# Substitutions in a nanobody against a GIY-YIG domain-containing protein

The target, a GIY-YIG domain-containing protein: MTAAVYMLRCADGSYYVGSTSAEDRERRLLEHQSGAYRGYTYSRRPVELVWSEEFDRLTDAYAAEHQIKGWSRAKKEALIRGDWAAIRELAKRR

The starting nanobody, numbered sequentially along its chain: QVQLVETGGGLVQPGGSLRLSCTASGFTFESSPMNWVRQAPGKGLEWLSSITASGDETLYADSVKGRFTISRDNAKNTLYLQMNSLQPDDTAVYFCAKMRIILLEGAGLYWGQGTQVTVSS

A model of the two together, with the target as the first chain:
Amino acid sequence: MTAAVYMLRCADGSYYVGSTSAEDRERRLLEHQSGAYRGYTYSRRPVELVWSEEFDRLTDAYAAEHQIKGWSRAKKEALIRGDWAAIRELAKRR
Amino acid sequence: QVQLVETGGGLVQPGGSLRLSCTASGFTFESSPMNWVRQAPGKGLEWLSSITASGDETLYADSVKGRFTISRDNAKNTLYLQMNSLQPDDTAVYFCAKMRIILLEGAGLYWGQGTQVTVSS
């Protein structure tokens, strides 16, 4: 089963990172937008999908989700821009 | 399986133009930022340009700013690089690239097979 990690930009400019099966990604985005999910994004709607990556294994997606949640705003914004050199450089500096 | 196929390379005179295309499959293209990179003979990989998933923001290396333009067509799963004012120093194999997350290390790239661009007088 293919999994996806995704990043939403919220109305207040904050970022939400989540994971789901790849086939459920569209439904999960609709749940965030519609208010069916009463967590972090509920009071910060509307949300925009700004990045997503698919993984072959759910365990890899879960690990990536947790890693990316811990990234600085600068690193998350580099991810959205596709600035892989900036992400690689920031990872070296830890 | 992530697949990226570059086309549009060739031989061109200095000052000429080329448009490269990259067809993507095996991932959700419209949710992924994309890059162009190149490798000149005997040199390392050089980043050229990035574009956001929606196409609303672009970045360029100083060496190509003003001469190269990145764009995408999400309906066709295709990435483009318009290259103008080409010079001999632009001779390289050009790759489109998708960023991948590498756990504990940050990020790396998926690359295509590349397309050769040769600028020769």
């Amino acid at each position: 089963m293919t999994a996806a990690v995704y990043m939403l930009r919220c109305a207040d400019g904050s970022y939400y990172v989540g994971s789901t099966s790849a086939e459920d990604r569209e439904r999960r985005l609709l749940e965030h937008q519609s208010g069916a999910y009463r967590g972090y994004t509920y009071s910060r709607r509307p949300v925009e999908l700004v990045w997503s990556e698919e993984f072959d294994r759910l365990t890899d997606a879960y690990a990536a989700e947790h890693q990316i949640k811990g990234w600085s705003r600068a690193k998350k914004e580099a991810l959205i821009r596709g600035d892989w050199a900036a992400i690689r450089e920031l990872a070296k500096r830890r | 399986q992530v697949q990226l196929v570059e086309t549009g390379g060739g031989l061109v005179q200095p000052g000429g133009s080329l448009r490269l295309s990259c067809t993507a499959s095996g991932f959700t293209f419209e949710s992924s930022p994309m890059n162009w990179v190149r490798q000149a003979p005997g040199k390392g990989l050089e980043w050229l340009s990035s574009i956001t998933a929606s196409g609303d923001e672009t970045l360029y290396a100083d060496s190509v700013k003003g001469r190269f333009t990145i764009s995408r067509d999400n309906a066709k799963n295709t990435l483009y690089l318009q290259m103008n004012s080409l010079q001999p120093d632009d001779t390289a194999v050009y790759f489109c690239a998708k960023m991948r997350i590498i756990l504990l290390e940050g990020a790396g790239l998926y690359w295509g097979q590349g397309t050769q661009v040769t600028v020769s007088s």

All structures and outcomes described here were computed, and none was measured in the laboratory.

## S50G and L109I

The first mutant combined S50G in CDR2 with L109I in CDR3 and scored below the starting design. The binder's S50 had donated a hydrogen bond to the backbone of target G82, and its L109 had rested against target W84. Glycine has no hydroxyl to make that bond, which may have mattered, but the mutant could not be placed reliably on the target.

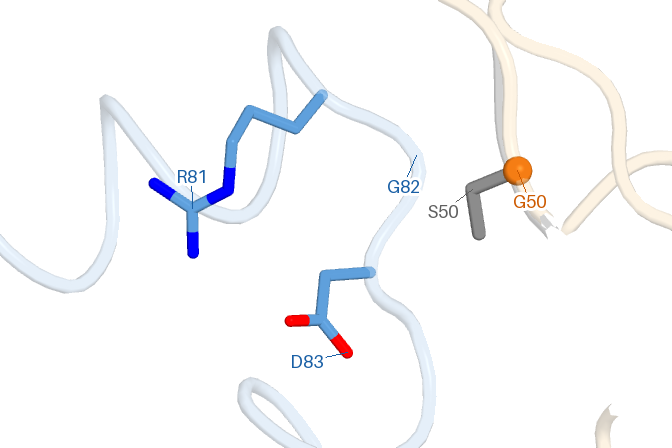
S50G laid onto the earlier pose near target R81, G82 and D83, with the old side chain gray, the new residue orange and target residues blue. Only one of the repeated predictions is pictured each time, with dashes for its possible hydrogen bonds; the text counts only contacts that most of the models share.

## T28W, S31Q and G106Y

T28W and S31Q in CDR1, with G106Y in CDR3, gave a predicted loss. In the starting binder, T28 had hydrogen-bonded to target R25 and E54, S31 had paired backbone to backbone with target S52, and G106 had only grazed the surface. All three replacements were larger, so crowding was possible, although the binding geometry was too uncertain to tell.

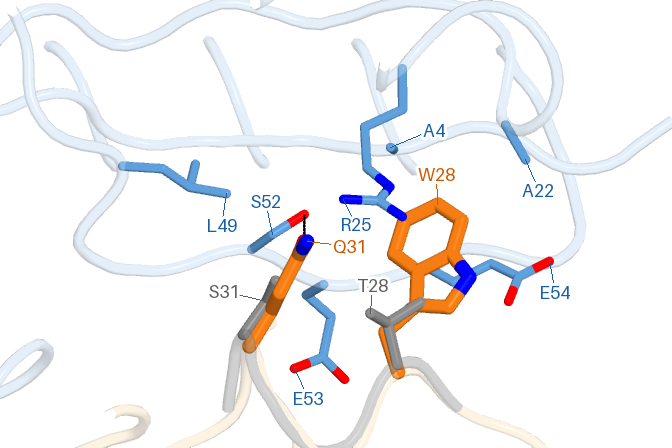
S31Q and T28W near target R25, L49, S52 and E54.

## F27H, M99E and L103V

With F27H in CDR1 and M99E and L103V in CDR3, the nanobody was expected to be a much weaker binder. Its F27 had made little contact, but M99 had lain against target L79, G82, W84 and I87, and L103 against target A63 and A64. No dependable complex emerged. Burying a charged glutamate in a nonpolar patch is usually costly, making M99E a plausible, though unisolated, cause.

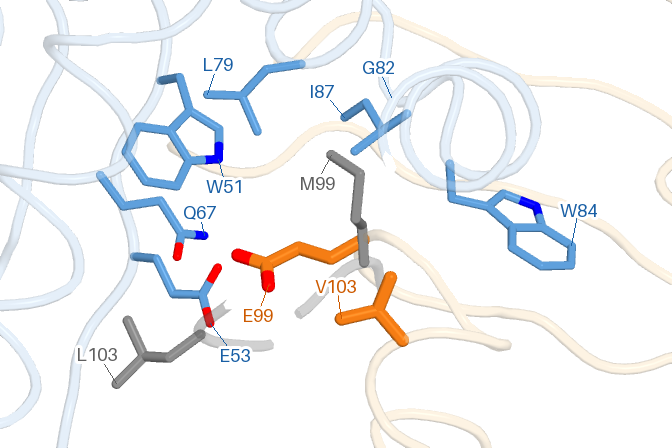
M99E and L103V laid onto the earlier pose, with target Q67, L79, G82, W84 and I87.

## S31F and A107G

The mutant carrying S31F in CDR1 and A107G in CDR3 scored about level with the starting design, which remained the current lead. The binder's F31 kept the backbone bond to target S52 and spread its ring over target R25 and L49, while binder K98 gained a salt bridge to target E53. However, G107 gave up alanine's contact with target I87, and other CDR3 contacts with target W71 and Q67 disappeared. The gains and losses may have cancelled.

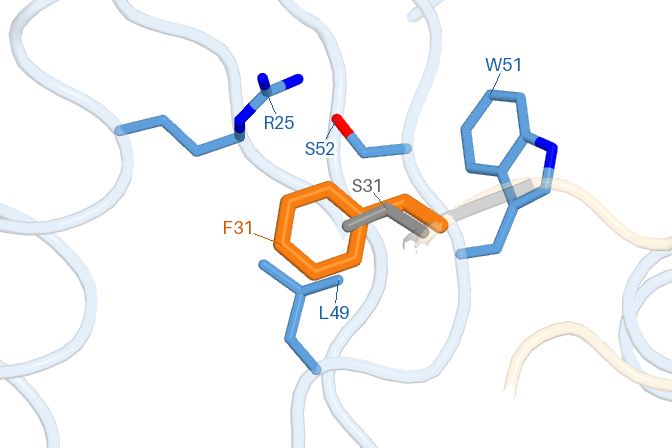
S31F beside target R25, L49, W51 and S52.

## T28E, T52L and L59D

A mutant with T28E in CDR1 and T52L and L59D in CDR2 was expected to be a weaker binder. The substitutions replaced the threonine that bonded to target R25 and E54 and the residues lying against target I80 and R81. Glutamate at binder position 28 might attract the target's R25 yet repel its E54, but without a trustworthy pose this remained conjecture.

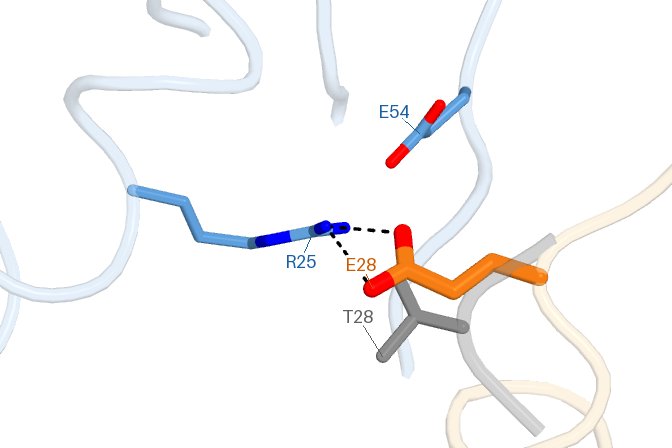
T28E with target R25 and E54.

## S31Y and M99I

S31Y in CDR1 and M99I in CDR3 produced a large predicted gain, and this mutant became the current lead. Like phenylalanine before it, the binder's Y31 covered target R25 and L49 and preserved the backbone pairing with target S52. It also touched target E26 and hydrogen-bonded to it, a bond that phenylalanine's side chain cannot offer.

Binder I99 met the same target residues as methionine had: L79, G82, W84 and I87. A branched, less flexible side chain may fill such a patch at a smaller cost in freedom of motion. Elsewhere, binder S50 and I102 gained hydrogen bonds to target R81 and Q67, respectively, while binder A107 left target I87. Neither substitution was tested alone, so the credit could not be divided.

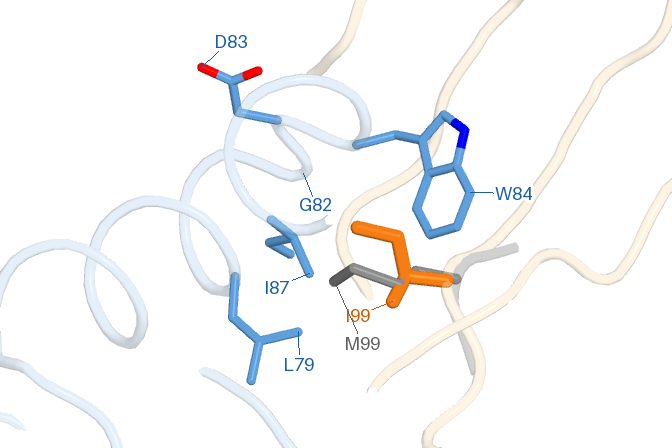
M99I among target L79, G82, W84 and I87.

## L104G and L109I

Adding L104G and L109I to CDR3 led to a predicted loss against the current lead. The binder's G104 retained the backbone hydrogen bond to target Q67, and its I109 reached target I87 as well as W84. Binder S50 switched its bond from the backbone of target R81 to that of G82. These contacts did not explain the loss, though glycine may have loosened the loop.

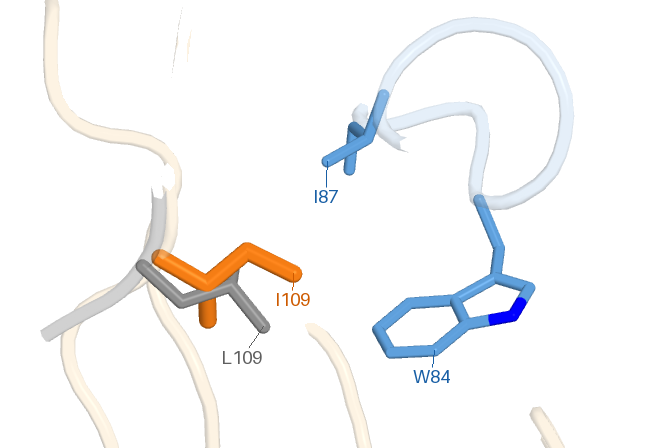
L109I next to target W84 and I87.

## R100Y, L104F and G106N

The CDR3 mutant R100Y, L104F and G106N scored above the current lead and replaced it, with S31Y and M99I carried along. The binder's N106 kept the backbone bond that glycine had made to target Q67, added hydrogen bonds to target K75 and the backbone of target I87, and leaned on target A91. Asparagine's amide can both donate and accept hydrogen bonds, which suits this mix of partners.

Binder F104 also held its backbone bond to target Q67 and gained packing against target A63. Binder Y100, like the arginine before it, only brushed target E53. The new contacts pointed to positions 104 and 106, without isolating either.

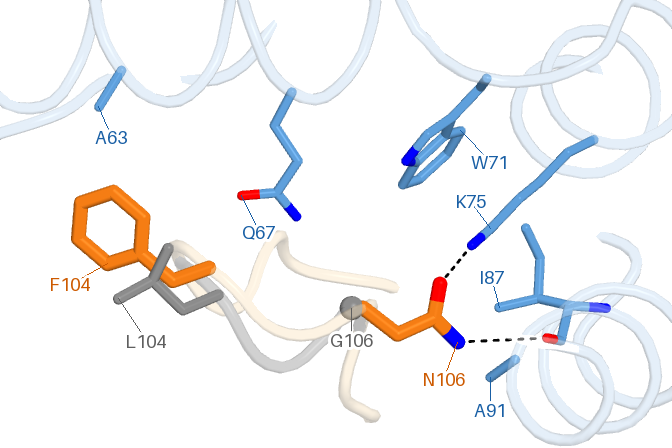
G106N and L104F with target A63, Q67, K75, I87 and A91.

## L103R and N106L

L103R and N106L, both in CDR3, brought a large predicted loss. In the current lead, L103 had nestled against target F55, D60, A63 and A64. Arginine formed a salt bridge with target D60 but abandoned the rest of that patch. Binder L106, lacking the amide, held no stable contact, and the binder's I102 lost its backbone bond to target Q67. The new charge pair apparently could not repay the lost packing and hydrogen bonds.

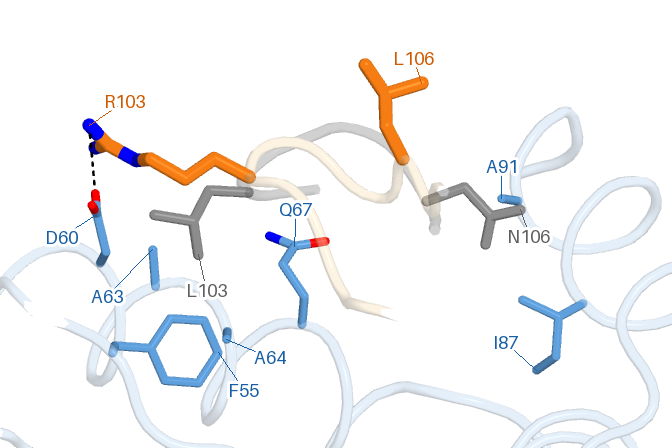
L103R and N106L with target F55, D60, A63, A64, Q67 and I87.

## Y31L and I101K

Combining Y31L in CDR1 with I101K in CDR3 gave a design expected to be a far weaker binder. No reliable pose was found, leaving only the old contacts as a guide. Leucine could not reproduce the tyrosine's hydrogen bond to target E26. Binder I101 had sat among target W51, E53, I68 and W71, a largely hydrophobic site that probably disfavored lysine's charge despite the nearby glutamate.

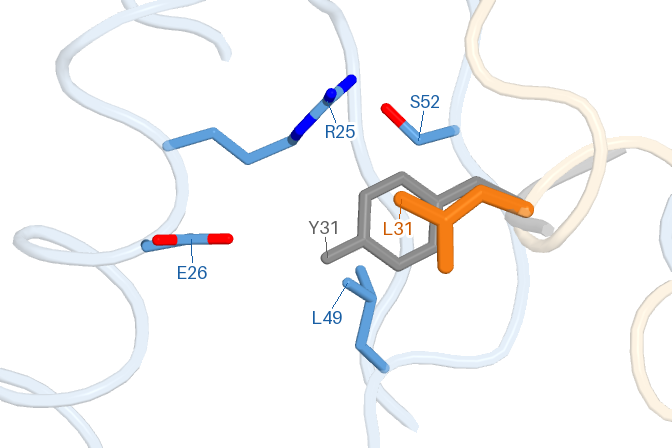
Y31L near target R25, E26, L49 and S52.

## F27L and I99P

The mutant with F27L in CDR1 and I99P in CDR3 scored far below the current lead. Binder position 27 lost only a glancing contact with target E54. Proline at 99 still met target G82 and W84 but no longer reached L79, and CDR2 shed contacts with the target's R81 to D83 stretch. Proline restricts the backbone and removes its amide hydrogen, so it may also have strained the base of CDR3.

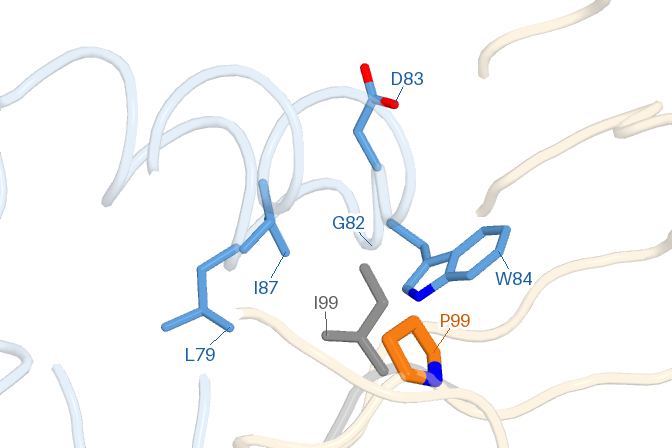
I99P facing target L79, G82, D83 and W84.

## I101L and L103H

I101L and L103H in CDR3 resulted in a large predicted loss. The binder's L101 still touched target W51, I68 and W71, but lost both the packing and the backbone bond with target E53. Binder H103 merely skimmed target D60, and hydrogen bonds from binder I102 and N106 to target Q67, and from N106 to target K75, vanished. Changes in side-chain shape seemed to have unsettled the neighboring loop.

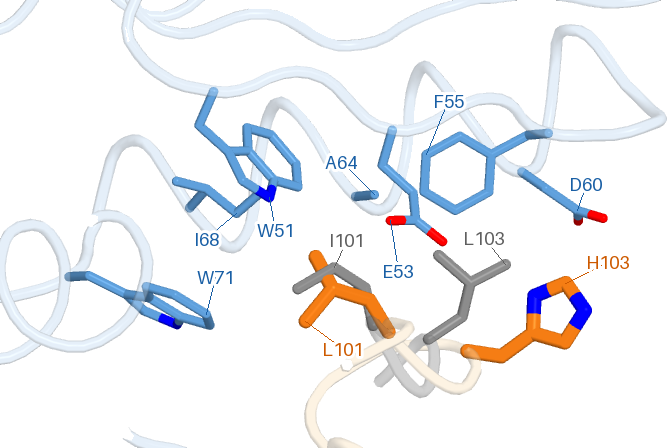
I101L and L103H among target W51, E53, D60, I68 and W71.

## P33L, L103V and N106F

With P33L in CDR1 and L103V and N106F in CDR3, the design fell far below the current lead. The binder's P33 had fitted against target W51, I80 and G82, of which leucine kept only G82. Binder V103 lost leucine's packing, and F106 retained none of asparagine's bonds. The nanobody also shifted on the target, breaking the bonds from its Y31 and N35 to the backbones of target S52 and G82. Contacts gained in the new position evidently did not compensate.

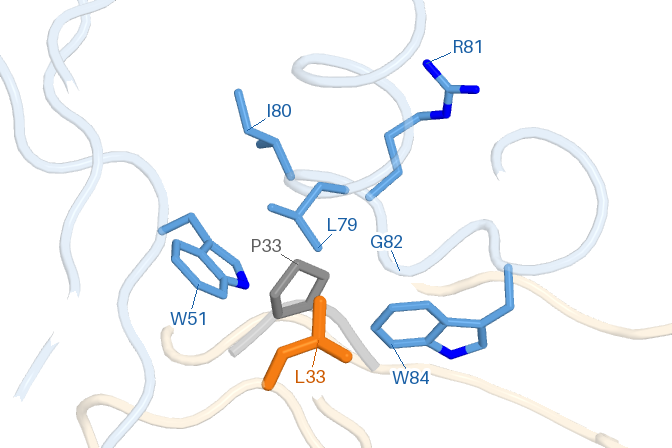
P33L beside target W51, I80 and G82.

## L59I, I99V and F104E

L59I in CDR2, together with I99V and F104E in CDR3, was expected to make a much weaker binder. Each substitution trimmed the interface: binder I59 lost target R81, V99 lost target L79, and E104 lost target A63. Hydrogen bonds from binder S50 to target R81 and from binder N106 to target Q67 went too. Valine is one carbon smaller than isoleucine and, like proline, may have been too short to span the patch.

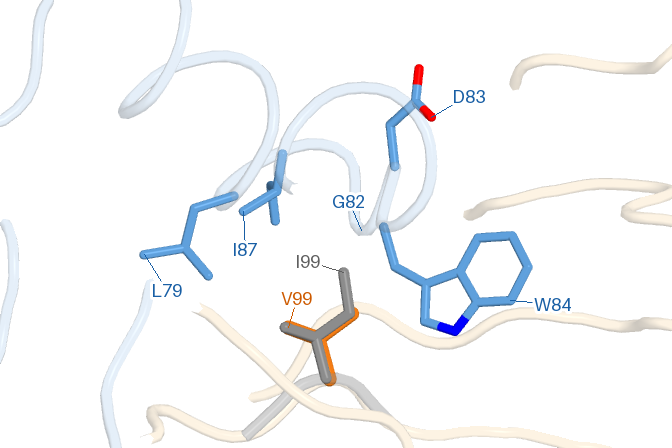
I99V with target L79, G82, W84 and I87.

## P33H and F104A

Pairing P33H in CDR1 with F104A in CDR3 gave a large predicted loss. The mutant had no well-defined position on the target. Histidine may have been too bulky or polar for proline's place against target W51, I80 and G82, while alanine removed the ring that had reached target A63.

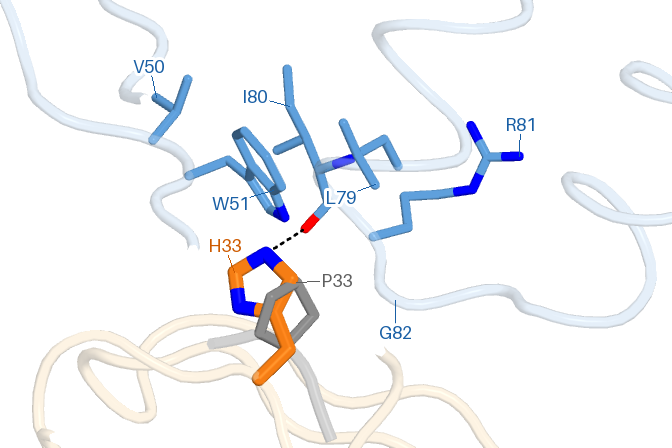
P33H near target W51, I80 and G82.

## T28Y, P33W and N35H

The CDR1 substitutions T28Y, P33W and N35H together scored far below the current lead. They placed rings where compact binder residues had served, including T28, bonded to target R25 and E54, and N35, bonded to the backbone of target G82. The new contacts could not be determined with confidence, but the result fitted the idea of limited room around binder position 33.

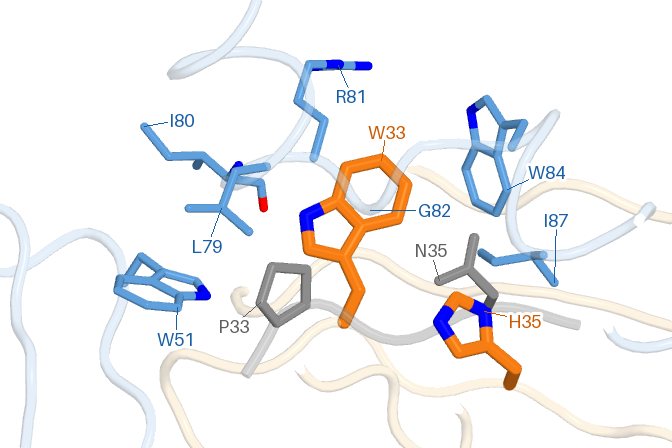
P33W and N35H with target W51, I80, G82 and W84.

## Y31M and L103A

After Y31M in CDR1 and L103A in CDR3, the nanobody was expected to be a far weaker binder. Its M31 stayed against target L49 and S52 and kept the backbone pairing, but lost target R25 and E26. Binder A103 made only faint contact with target A63 and Q67, and binder I102 lost its backbone bond to Q67. Both new side chains probably covered too little of their sites.

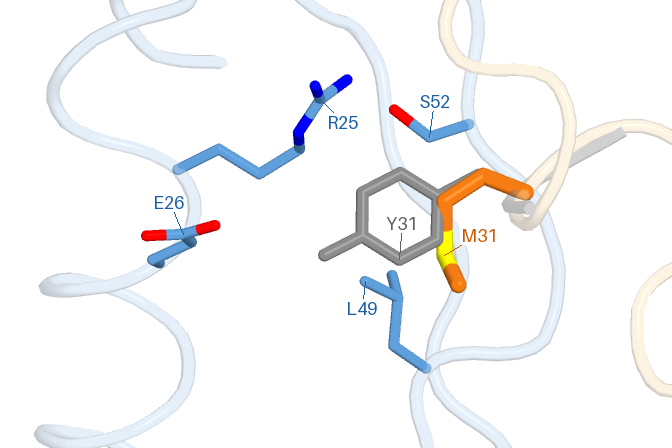
Y31M beside target R25, E26, L49 and S52.

## What this target wants from a binder

The best design carried S31Y, M99I, R100Y, L104F and G106N. It scored far above the starting nanobody, and its interface was predicted with confidence.

Its sequence: QVQLVETGGGLVQPGGSLRLSCTASGFTFEYSPMNWVRQAPGKGLEWLSSITASGDETLYADSVKGRFTISRDNAKNTLYLQMNSLQPDDTAVYFCAKIYIILFENAGLYWGQGTQVTVSS

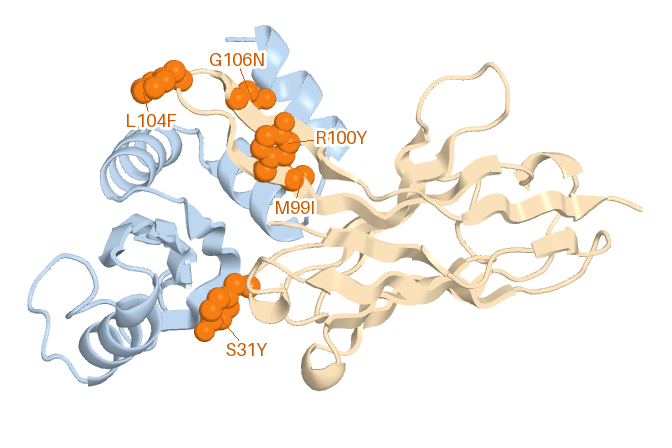
The whole final complex, with the target pale blue, the binder pale orange and the side chains that differ from the start as orange spheres.

The predictions favored closely fitting hydrophobic side chains in CDR3: I99 against target L79, G82 and W84; I101 against target W51, I68 and W71; and L103 against target F55, A63 and A64. Further along the loop, they favored F104 beside target A63 and a small amide, N106, bonding to target K75 and I87, with the loop's backbone anchored to target Q67.

In CDR1, they favored tyrosine at 31, combining an aromatic face with a hydrogen bond to target E26, and a compact proline at 33. Small polar binder residues completed the interface, with T28 bonding to target R25 and E54, and N35 and S50 to the backbone of target G82 and R81.

Because every mutant combined substitutions, these preferences were inferences. The predictions disfavored designs with charge at binder positions 99, 101 or 103, shorter side chains at 99 or 103, larger ones at 33, or bulky replacements for the amide at 106, even when a new salt bridge appeared in exchange.